# Building a binder for UPF0125 protein F4219_06165: a residue-by-residue workshop

An arginine in a loop is the most distinctive residue of this site. It offers a positive charge at its tip and a backbone that can be hydrogen-bonded, with greasy leucine and valine side chains close by. It belongs to UPF0125 protein F4219_06165 from a Gammaproteobacteria bacterium, and the binder is a minibinder of 92 residues. All structures and effects described here come from computer modelling of the interface; nothing has been tested at the bench.

Target sequence: MRVNVVYAVVGQAWEVDLECPTGTRVIEAVELALEENEFKEVELKGEETFAVWNEVVRRSHVLQDGDRLEILRDLVVSPMERRRMYAKLNKPDPD

Starting binder sequence: SEEIREVIQEMLERVEEVERVVDDKLFVNGVLQLYTYYASGDGDPEAIKGQVERILKQYERIEKRQGDLPKEMREMGELLEKLYRLAEEEAQ

Predicted structure:
Amino acid sequence: MRVNVVYAVVGQAWEVDLECPTGTRVIEAVELALEENEFKEVELKGEETFAVWNEVVRRSHVLQDGDRLEILRDLVVSPMERRRMYAKLNKPDPD
Amino acid sequence: SEEIREVIQEMLERVEEVERVVDDKLFVNGVLQLYTYYASGDGDPEAIKGQVERILKQYERIEKRQGDLPKEMREMGELLEKLYRLAEEEAQ
């Protein structure tokens, strides 16, 4: 079974094609990808979410042949900074 | 093509300002993933078109959820539509 795994950040992206057993789950494929040379610079925080063809999936989701597994980077804007931005747009600021 | 590359580059340069006004990981990551087509130097127009379609679906979901979108988001939408058209022309 062939799966493409991608992780993208501002200014850089990593991807790798994996050959994995039928029935491989998302989290298992991520672990395999992180062992590949293409991903040796990738350090995940463990809070990432995942998608297949831009639709969110759970870590336990079973992959299909030809899937593109996308590791979703966390947003870099802090909740406090985003709250300040809402204030500039005249939106309510949650207390 | 050079024009496709230029549009993708502009989208990637603007992604941080979009992230400041929209709280949607899927959309932001979808745009960032365009880098895989830009950096390779061999962008497949059909693959780019497919990715743009997926990003536009998420754009529509955000629009339905939030109503009026900030300027930064609307401008990104215009770039997405331009990229889709360019990729469609090259895929012929």

The arginine is the target's Arg73. In the starting model, the binder's Glu19 forms a salt bridge with it, and the side chain of the binder's Asn29 hydrogen-bonds to its backbone. Around it, the binder's helix 2 lies along the target's Ala8, Val9 and Val10, while helix 3 reaches the target's Trp53 and Asn54. The starting design is the first "current lead". Each mutant is compared with the lead of its moment and replaces it only if it is predicted to be better.

## R65E

Q: Arg65 sits in the binder's helix 3. What happens when this positive residue becomes a negative glutamate?

A: With R65E, computed binding goes down, so the current lead stays. Neither Arg65 nor Glu65 has a steady contact with the target. The visible loss is nearby, where the binder's Arg61 gives up its salt bridge with the target's Glu55. New hydrogen bonds to the target's Asn54, from the backbone of Leu26 and from Gln58, do not make up for it. Perhaps the new negative charge disturbs Arg61, its positive neighbor.

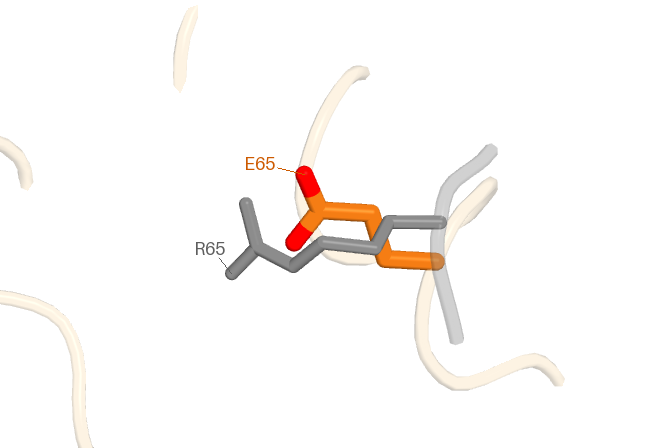
Close-up of R65E, with the old side chain in gray and the new one in orange; no target residue (blue) is close enough to be drawn. Throughout, dashed lines are the polar contacts of just the one model drawn; the text goes by what most predictions agree on, which may be fewer bonds.

## K25I

Q: Lys25 lies near the start of helix 2. How does the mutant fare when isoleucine, branched and uncharged, takes its place?

A: Predicted affinity is far lower for K25I, and the lead is unchanged. Lys25 forms a salt bridge with the target's Asp74 and lies against Asp74 and Leu75. The model cannot place the mutant reliably, so contacts for Ile25 cannot be read. The substitution removes the charge that pairs with Asp74, but without a trustworthy pose the contacts do not explain so large a drop.

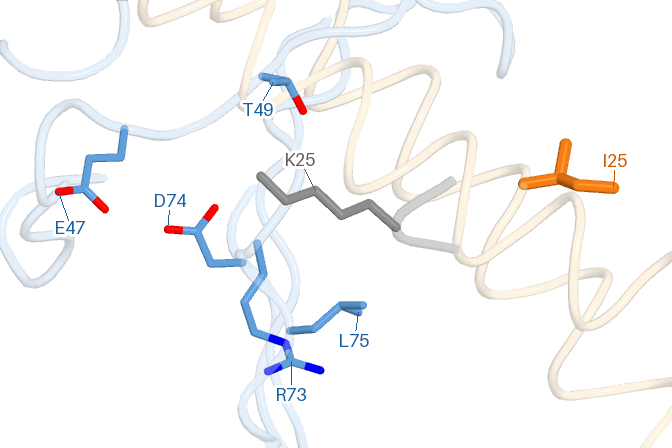
Close-up of K25I, the mutant laid onto the earlier design's pose, with target residues Glu47, Thr49, Arg73, Asp74 and Leu75.

## N29Q + Q33K

Q: Asn29 and Gln33 are one turn apart on helix 2. What if the first gains a carbon and the second gains a positive charge?

A: Together, N29Q + Q33K send computed binding far down, and neither is kept. In the lead, Asn29 hydrogen-bonds to the backbone of the target's Arg73 and packs against Leu72 and Arg73, while Gln33 rests on Val6 and Glu70. The mutant's pose is too uncertain to show what replaces these contacts. A lysine near Glu70 looks reasonable on charge alone, so the contacts leave the cause open, and the pair cannot be split here.

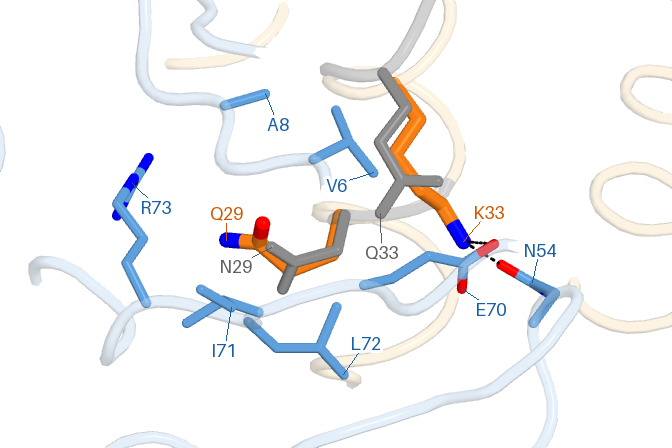
Close-up of N29Q + Q33K, with target residues Val6, Ala8, Asn54, Glu70, Ile71, Leu72 and Arg73.

## G30D

Q: Gly30, on helix 2, has no side chain. Can the position take an aspartate?

A: Predicted affinity is far lower with G30D, so glycine remains in the lead. Gly30 only grazes the target's Asn54. In the mutant the binder settles in a different pose, and Asp30 lightly touches Ala13 instead. A likely reason is size and charge: aspartate brings both to a spot where the lead has neither.

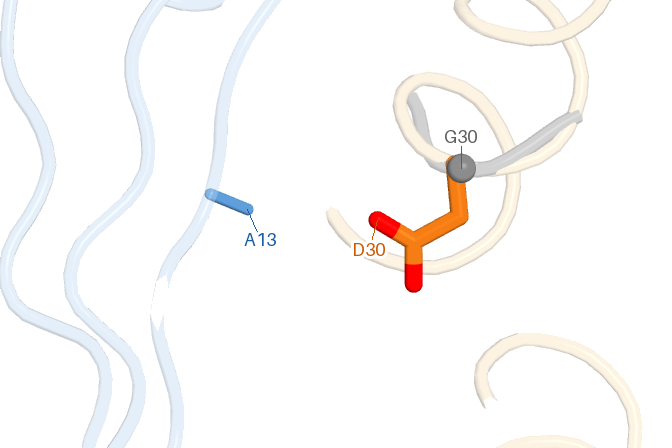
Close-up of G30D, the old binder laid onto the new pose, with target residue Ala13.

## Y37T

Q: Tyr37 is a large aromatic residue on helix 2. What does a small threonine do there?

A: Y37T is predicted to bind less well than the current lead, which stands. Tyr37 makes only light contact with the target's Arg68, and Thr37 has no steady contact at all. The neighboring Thr36 also loses its hydrogen bond to Arg68. The smaller side chain probably leaves Arg68 less well covered.

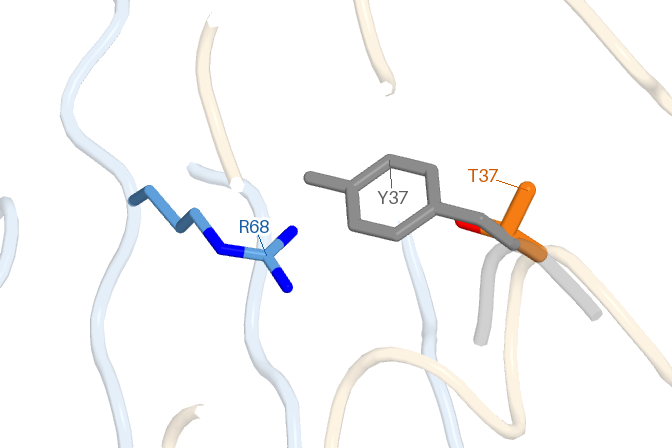
Close-up of Y37T, with target residue Arg68.

## D24Q + L26F

Q: Asp24 is in the loop before helix 2, and Leu26 is near the helix's start. What follows when one loses its charge and the other becomes a bulkier aromatic?

A: Computed binding goes far down for D24Q + L26F, and both substitutions are dropped. Before the change, Asp24 just brushes the target's Leu75, while Leu26 packs against Asn54, Val56 and Leu72. Afterwards the modelled pose is unreliable, so no new contacts can be claimed. Phenylalanine may be too large for the space leucine fills, but this mutant cannot separate that effect from the change at Asp24.

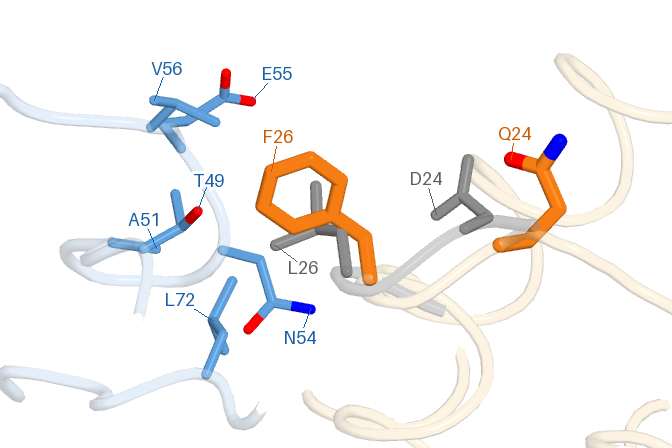
Close-up of D24Q + L26F, with target residues Thr49, Ala51, Asn54, Glu55, Val56 and Leu72.

## L26M

Q: What if Leu26 becomes methionine, which is also nonpolar but longer and unbranched?

A: Predicted affinity is lower for L26M, and Leu26 stays in the lead. Oddly, the contact list grows: Met26 keeps Asn54, Val56 and Leu72 and adds the target's Ala51. The contacts therefore do not explain the result. They do show that touching more residues need not mean a better predicted fit.

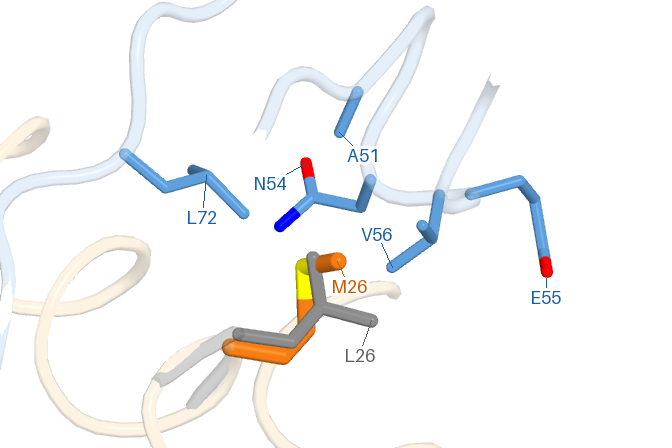
Close-up of L26M, with target residues Ala51, Asn54, Glu55, Val56 and Leu72.

## Q33V + R54I

Q: Gln33 is on helix 2 and Arg54 on helix 3. How does the binder cope when both become branched, nonpolar residues?

A: Badly, by prediction: computed binding falls far below the lead's, and Q33V + R54I are not carried forward. Gln33 packs on the target's Val6 and Glu70, whereas Val33 only skims Ala8 and Arg68. Arg54 packs on the target's Trp53 and Asn54 and makes a backbone hydrogen bond to Asn54; Ile54 keeps only the packing on Asn54. Tyr37 gains a hydrogen bond to Arg68, but Thr36 loses its own. Both substitutions remove polar groups, a plausible cost, though their shares are unknown.

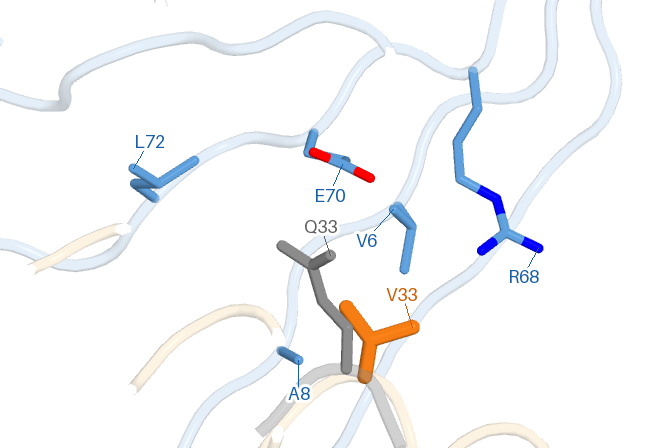
Close-up of Q33V, from the Q33V + R54I mutant, with target residues Val6, Ala8, Arg68, Glu70 and Leu72.

## E16D + E19D

Q: Glu16 and Glu19 both sit on helix 1. Does it matter if each keeps its negative charge but becomes one carbon shorter?

A: It matters a great deal in the model: predicted affinity is far lower with E16D + E19D, and the lead keeps both glutamates. Asp19 retains every listed contact of Glu19, including the salt bridge with the target's Arg73 and the packing on Leu75 and Val76. Asp16 gains its own salt bridge with Arg73 but no longer packs on Val10. The shorter reach at position 16 may contribute, yet the contacts do not account for the full drop.

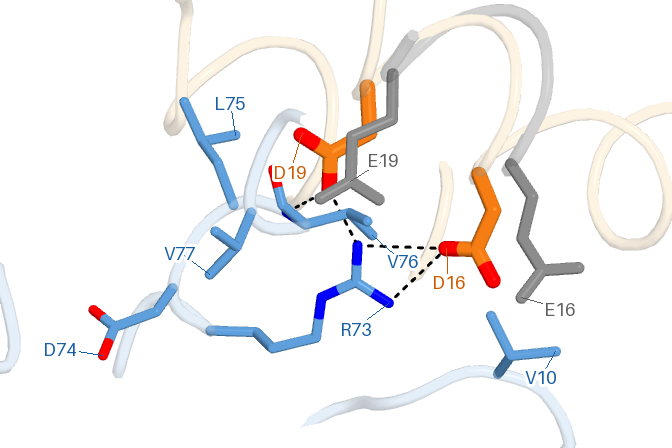
Close-up of E16D + E19D, with target residues Val10, Arg73, Asp74, Leu75, Val76 and Val77.

## V15I

Q: Val15, on helix 1, is nonpolar. Does one more carbon, as isoleucine, change anything?

A: Hardly: computed binding is about the same for V15I, and the current lead keeps valine. Both residues make the same faint contact with the target's Val10. Since the two side chains are alike in character and close in size, a near-neutral result is unsurprising.

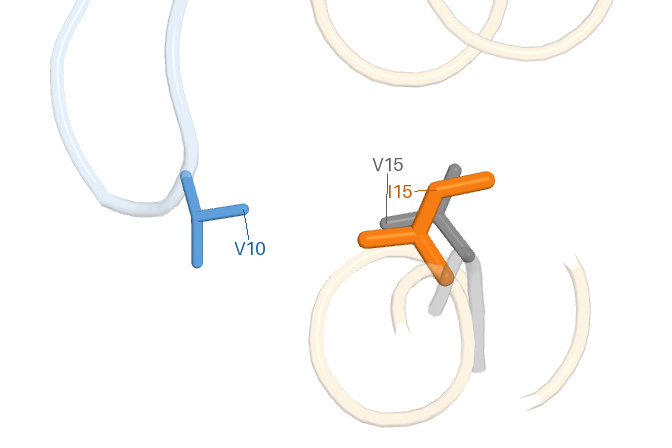
Close-up of V15I, with target residue Val10.

## N29D + L32Q

Q: On helix 2, what if Asn29 takes on a negative charge while the greasy Leu32 becomes a polar glutamine?

A: Computed binding goes far down with N29D + L32Q, so neither enters the lead. Asn29 is the residue that hydrogen-bonds to the backbone of Arg73, and Leu32 packs on the target's Ala8, Val9 and Val10. The mutant has no dependable pose from which to read replacements. Polar glutamine probably suits that nonpolar patch less well than leucine does, but the pair hides how much each substitution matters.

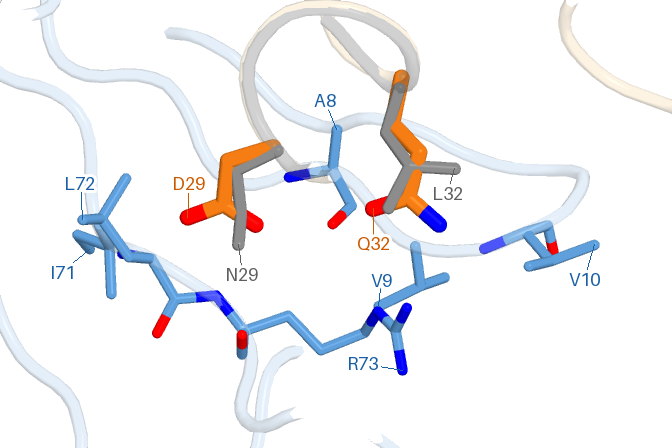
Close-up of N29D + L32Q, the mutant laid onto the earlier design's pose, with target residues Ala8, Val9, Val10, Ile71, Leu72 and Arg73.

## R54I

Q: What does isoleucine at position 54 of helix 3 do on its own?

A: Predicted affinity is far lower for R54I, and Arg54 stays. Ile54 still packs on the target's Asn54 but loses Trp53 and the backbone hydrogen bond to Asn54. Gln58 adds a hydrogen bond and packing on Asn54, without rescuing the prediction. Isoleucine is shorter and uncharged, which may be why it leaves Trp53 uncovered. This substitution alone is costly, so Q33V need not be blamed for the earlier pair's fall.

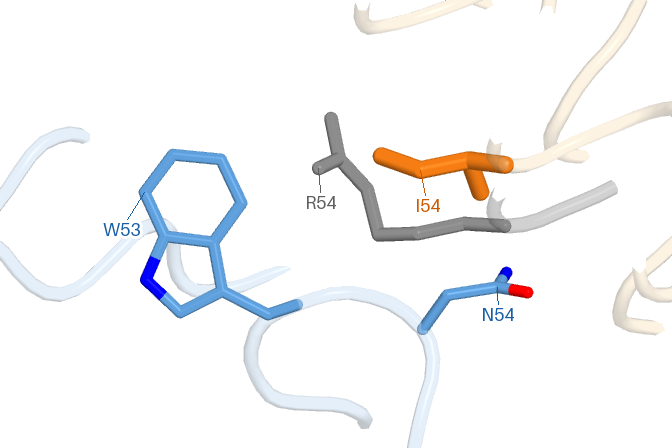
Close-up of R54I, with target residues Trp53 and Asn54.

## N29Q

Q: And what does glutamine at position 29 do without a second substitution?

A: Computed binding again drops far below the lead's, and N29Q is set aside. The side chain of Gln29 hydrogen-bonds to the backbone of the target's Ala8 instead of Arg73, and its packing shrinks to Leu72. The extra length probably carries the same polar group past its better partner. N29Q is thus harmful by itself, while the effect of Q33K remains unresolved.

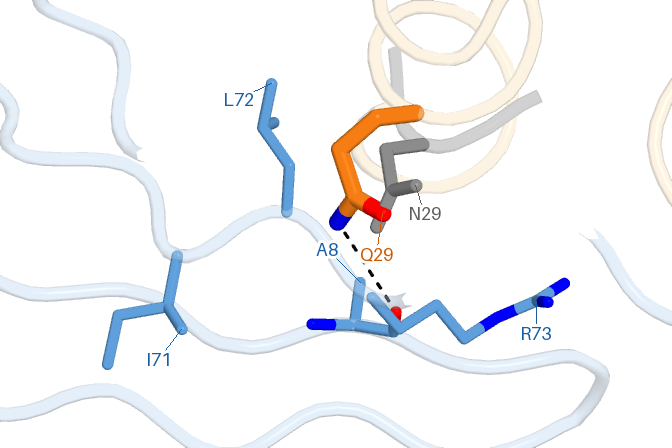
Close-up of N29Q, with target residues Ala8, Ile71, Leu72 and Arg73.

## E19T

Q: Helix 1 carries Glu19. What if it becomes threonine, smaller and uncharged?

A: E19T is predicted to bind far more weakly, leaving the lead as it was. The salt bridge with the target's Arg73, the hydrogen bond to the backbone of Val76 and the packing on Leu75 and Val76 all go; Thr19 merely grazes Leu75. New hydrogen bonds to Asn54 from Gln58 and from the backbone of Leu26 do not compensate. The likely reason is that threonine has no charge to offer Arg73.

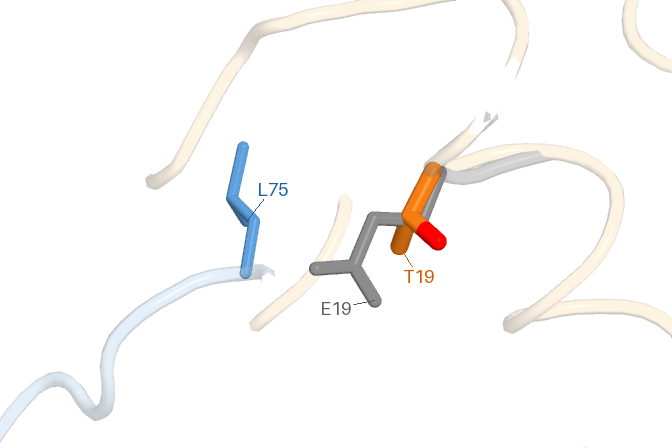
Close-up of E19T, the old binder laid onto the new pose, with target residue Leu75.

## D23P

Q: Asp23 lies in the loop between helices 1 and 2. How does proline, nonpolar and uncharged, do there?

A: Computed binding goes up, and D23P becomes part of the new current lead. Position 23 itself touches the target's Leu75 only lightly, before and after. Elsewhere, the backbone of Leu26 gains a hydrogen bond to Asn54 and the side chain of Gln58 gains one to Asn54's backbone, while Lys25 loses packing on Asp74 and Leu26 on Asn54. A nonpolar residue may simply suit the neighborhood of Leu75 better than a charged one.

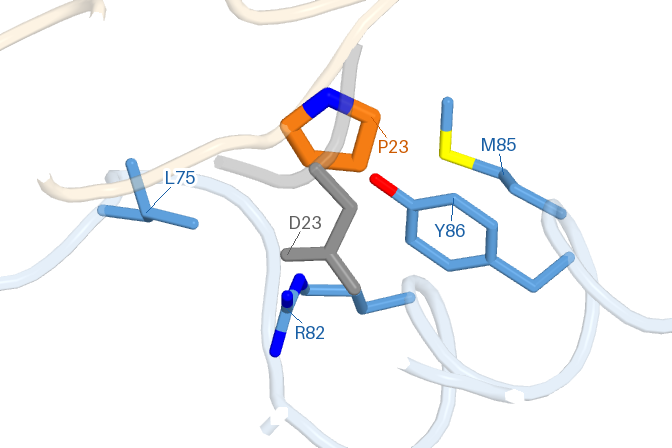
Close-up of D23P, the old binder laid onto the new pose, with target residues Leu75, Arg82, Met85 and Tyr86.

## D24T

Q: Next door in the same loop, what if Asp24 becomes threonine, polar but uncharged?

A: Predicted affinity is far lower for D24T than for the lead with Pro23, which stays in place. Asp24 only brushes the target's Leu75, whereas Thr24 forms a hydrogen bond to Glu70. The whole pose shifts, however, and Glu16 loses its packing on Val10. The gained bond evidently does not offset the shift, and the contacts do not show why the loss is so large.

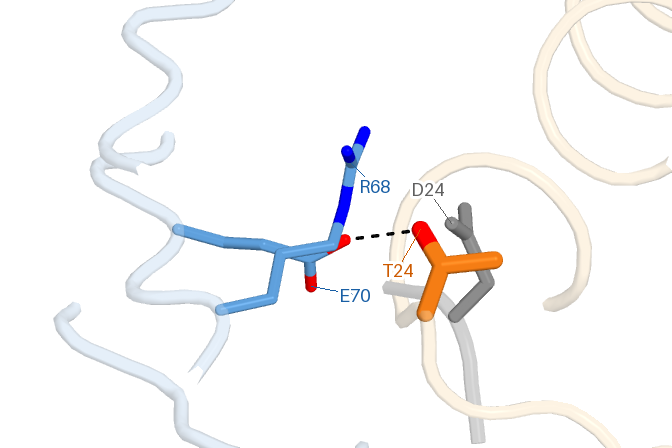
Close-up of D24T, the old binder laid onto the new pose, with target residues Arg68 and Glu70.

## Y35Q

Q: Tyr35, on helix 2, is aromatic. What changes when it becomes glutamine, smaller and more polar?

A: Computed binding goes up, so Y35Q joins D23P in the lead. Tyr35 packs on the target's Gly11 and Gln12. Gln35 keeps that packing, and its side chain adds hydrogen bonds to the backbone of Val9, Gly11 and Gln12. The polar amide probably suits this stretch of exposed backbone better than an aromatic ring.

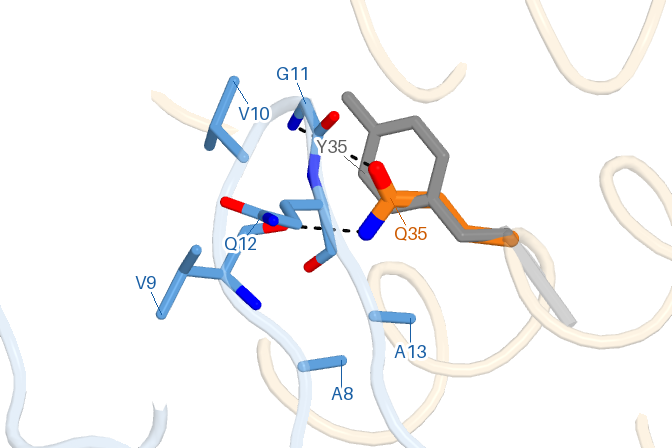
Close-up of Y35Q, with target residues Ala8, Val9, Val10, Gly11, Gln12 and Ala13.

## M11I + K25L

Q: Met11 is on helix 1 and Lys25 on helix 2. What if they become isoleucine and leucine, both nonpolar?

A: Predicted affinity is higher, and M11I + K25L are both carried forward. Residue 11 has no steady target contact in either form. Lys25 gives up its salt bridge with Asp74 and its hydrogen bond to Thr49, while Leu25 packs on Thr49, Leu72 and Leu75; Leu26 also regains packing on Asn54. Nonpolar packing may outweigh the lost charge, but the pair does not show which substitution helps. K25I fared far worse, though in an earlier lead, so loss of charge alone cannot predict the outcome here.

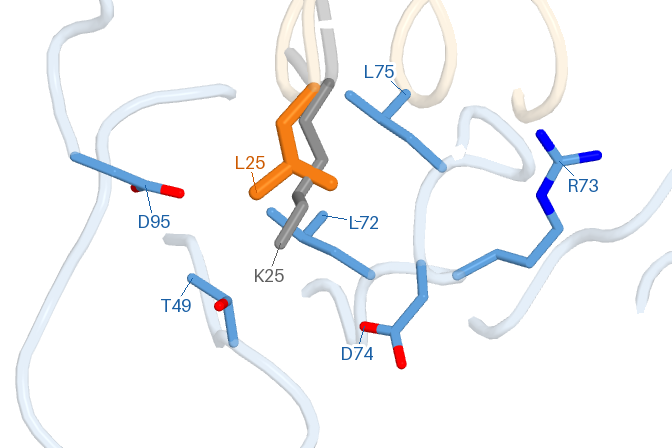
Close-up of K25L, from the M11I + K25L mutant, with target residues Thr49, Leu72, Arg73, Asp74, Leu75 and Asp95.

## The final design

The last lead is the overall best. It carries D23P, Y35Q, M11I and K25L, and its predicted affinity is far higher than the starting design's. Its modelled pose is confident, with Pro23 now packing on the target's Val77 and Met85.

Final binder sequence: SEEIREVIQEILERVEEVERVVPDLLFVNGVLQLQTYYASGDGDPEAIKGQVERILKQYERIEKRQGDLPKEMREMGELLEKLYRLAEEEAQ

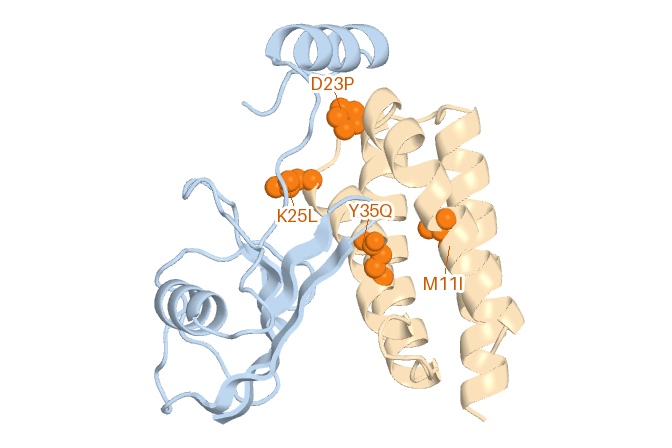
The whole final complex, with the target in pale blue, the binder in pale orange and the side chains that differ from the start as orange spheres.

## What this target wants from a binder

Around the target's Arg73, the predictions favor a glutamate at binder position 19 and an asparagine at 29. Threonine at 19 and glutamine at 29 are each very costly alone. Shortening Glu19 to aspartate is tested only alongside E16D, so that lesson is less certain.

Along the target's nonpolar surface, the predictions favor leucine at 26; methionine is worse, and phenylalanine fails in a pair. Leucine at 32 fits the patch of Ala8, Val9 and Val10, though its replacement is tested only in a pair. Leucine at 25 belongs to the best design, but its benefit is not separated from that of M11I, and isoleucine there does badly in an earlier lead.

Where the target exposes backbone at Val9, Gly11 and Gln12, a glutamine at 35 is favored over tyrosine. Near Trp53 and Asn54, the long, charged Arg54 is favored over isoleucine. Tyr37 is worth keeping beside Arg68.

In the loop, proline suits position 23, whereas Asp24 is best left alone. Bulk and charge at Gly30 are to be avoided, as is a negative charge at position 65. Position 15 tolerates valine or isoleucine about equally. Above all, a gained contact is not proof of a gain: several mutants add hydrogen bonds or salt bridges and are still predicted to bind less well.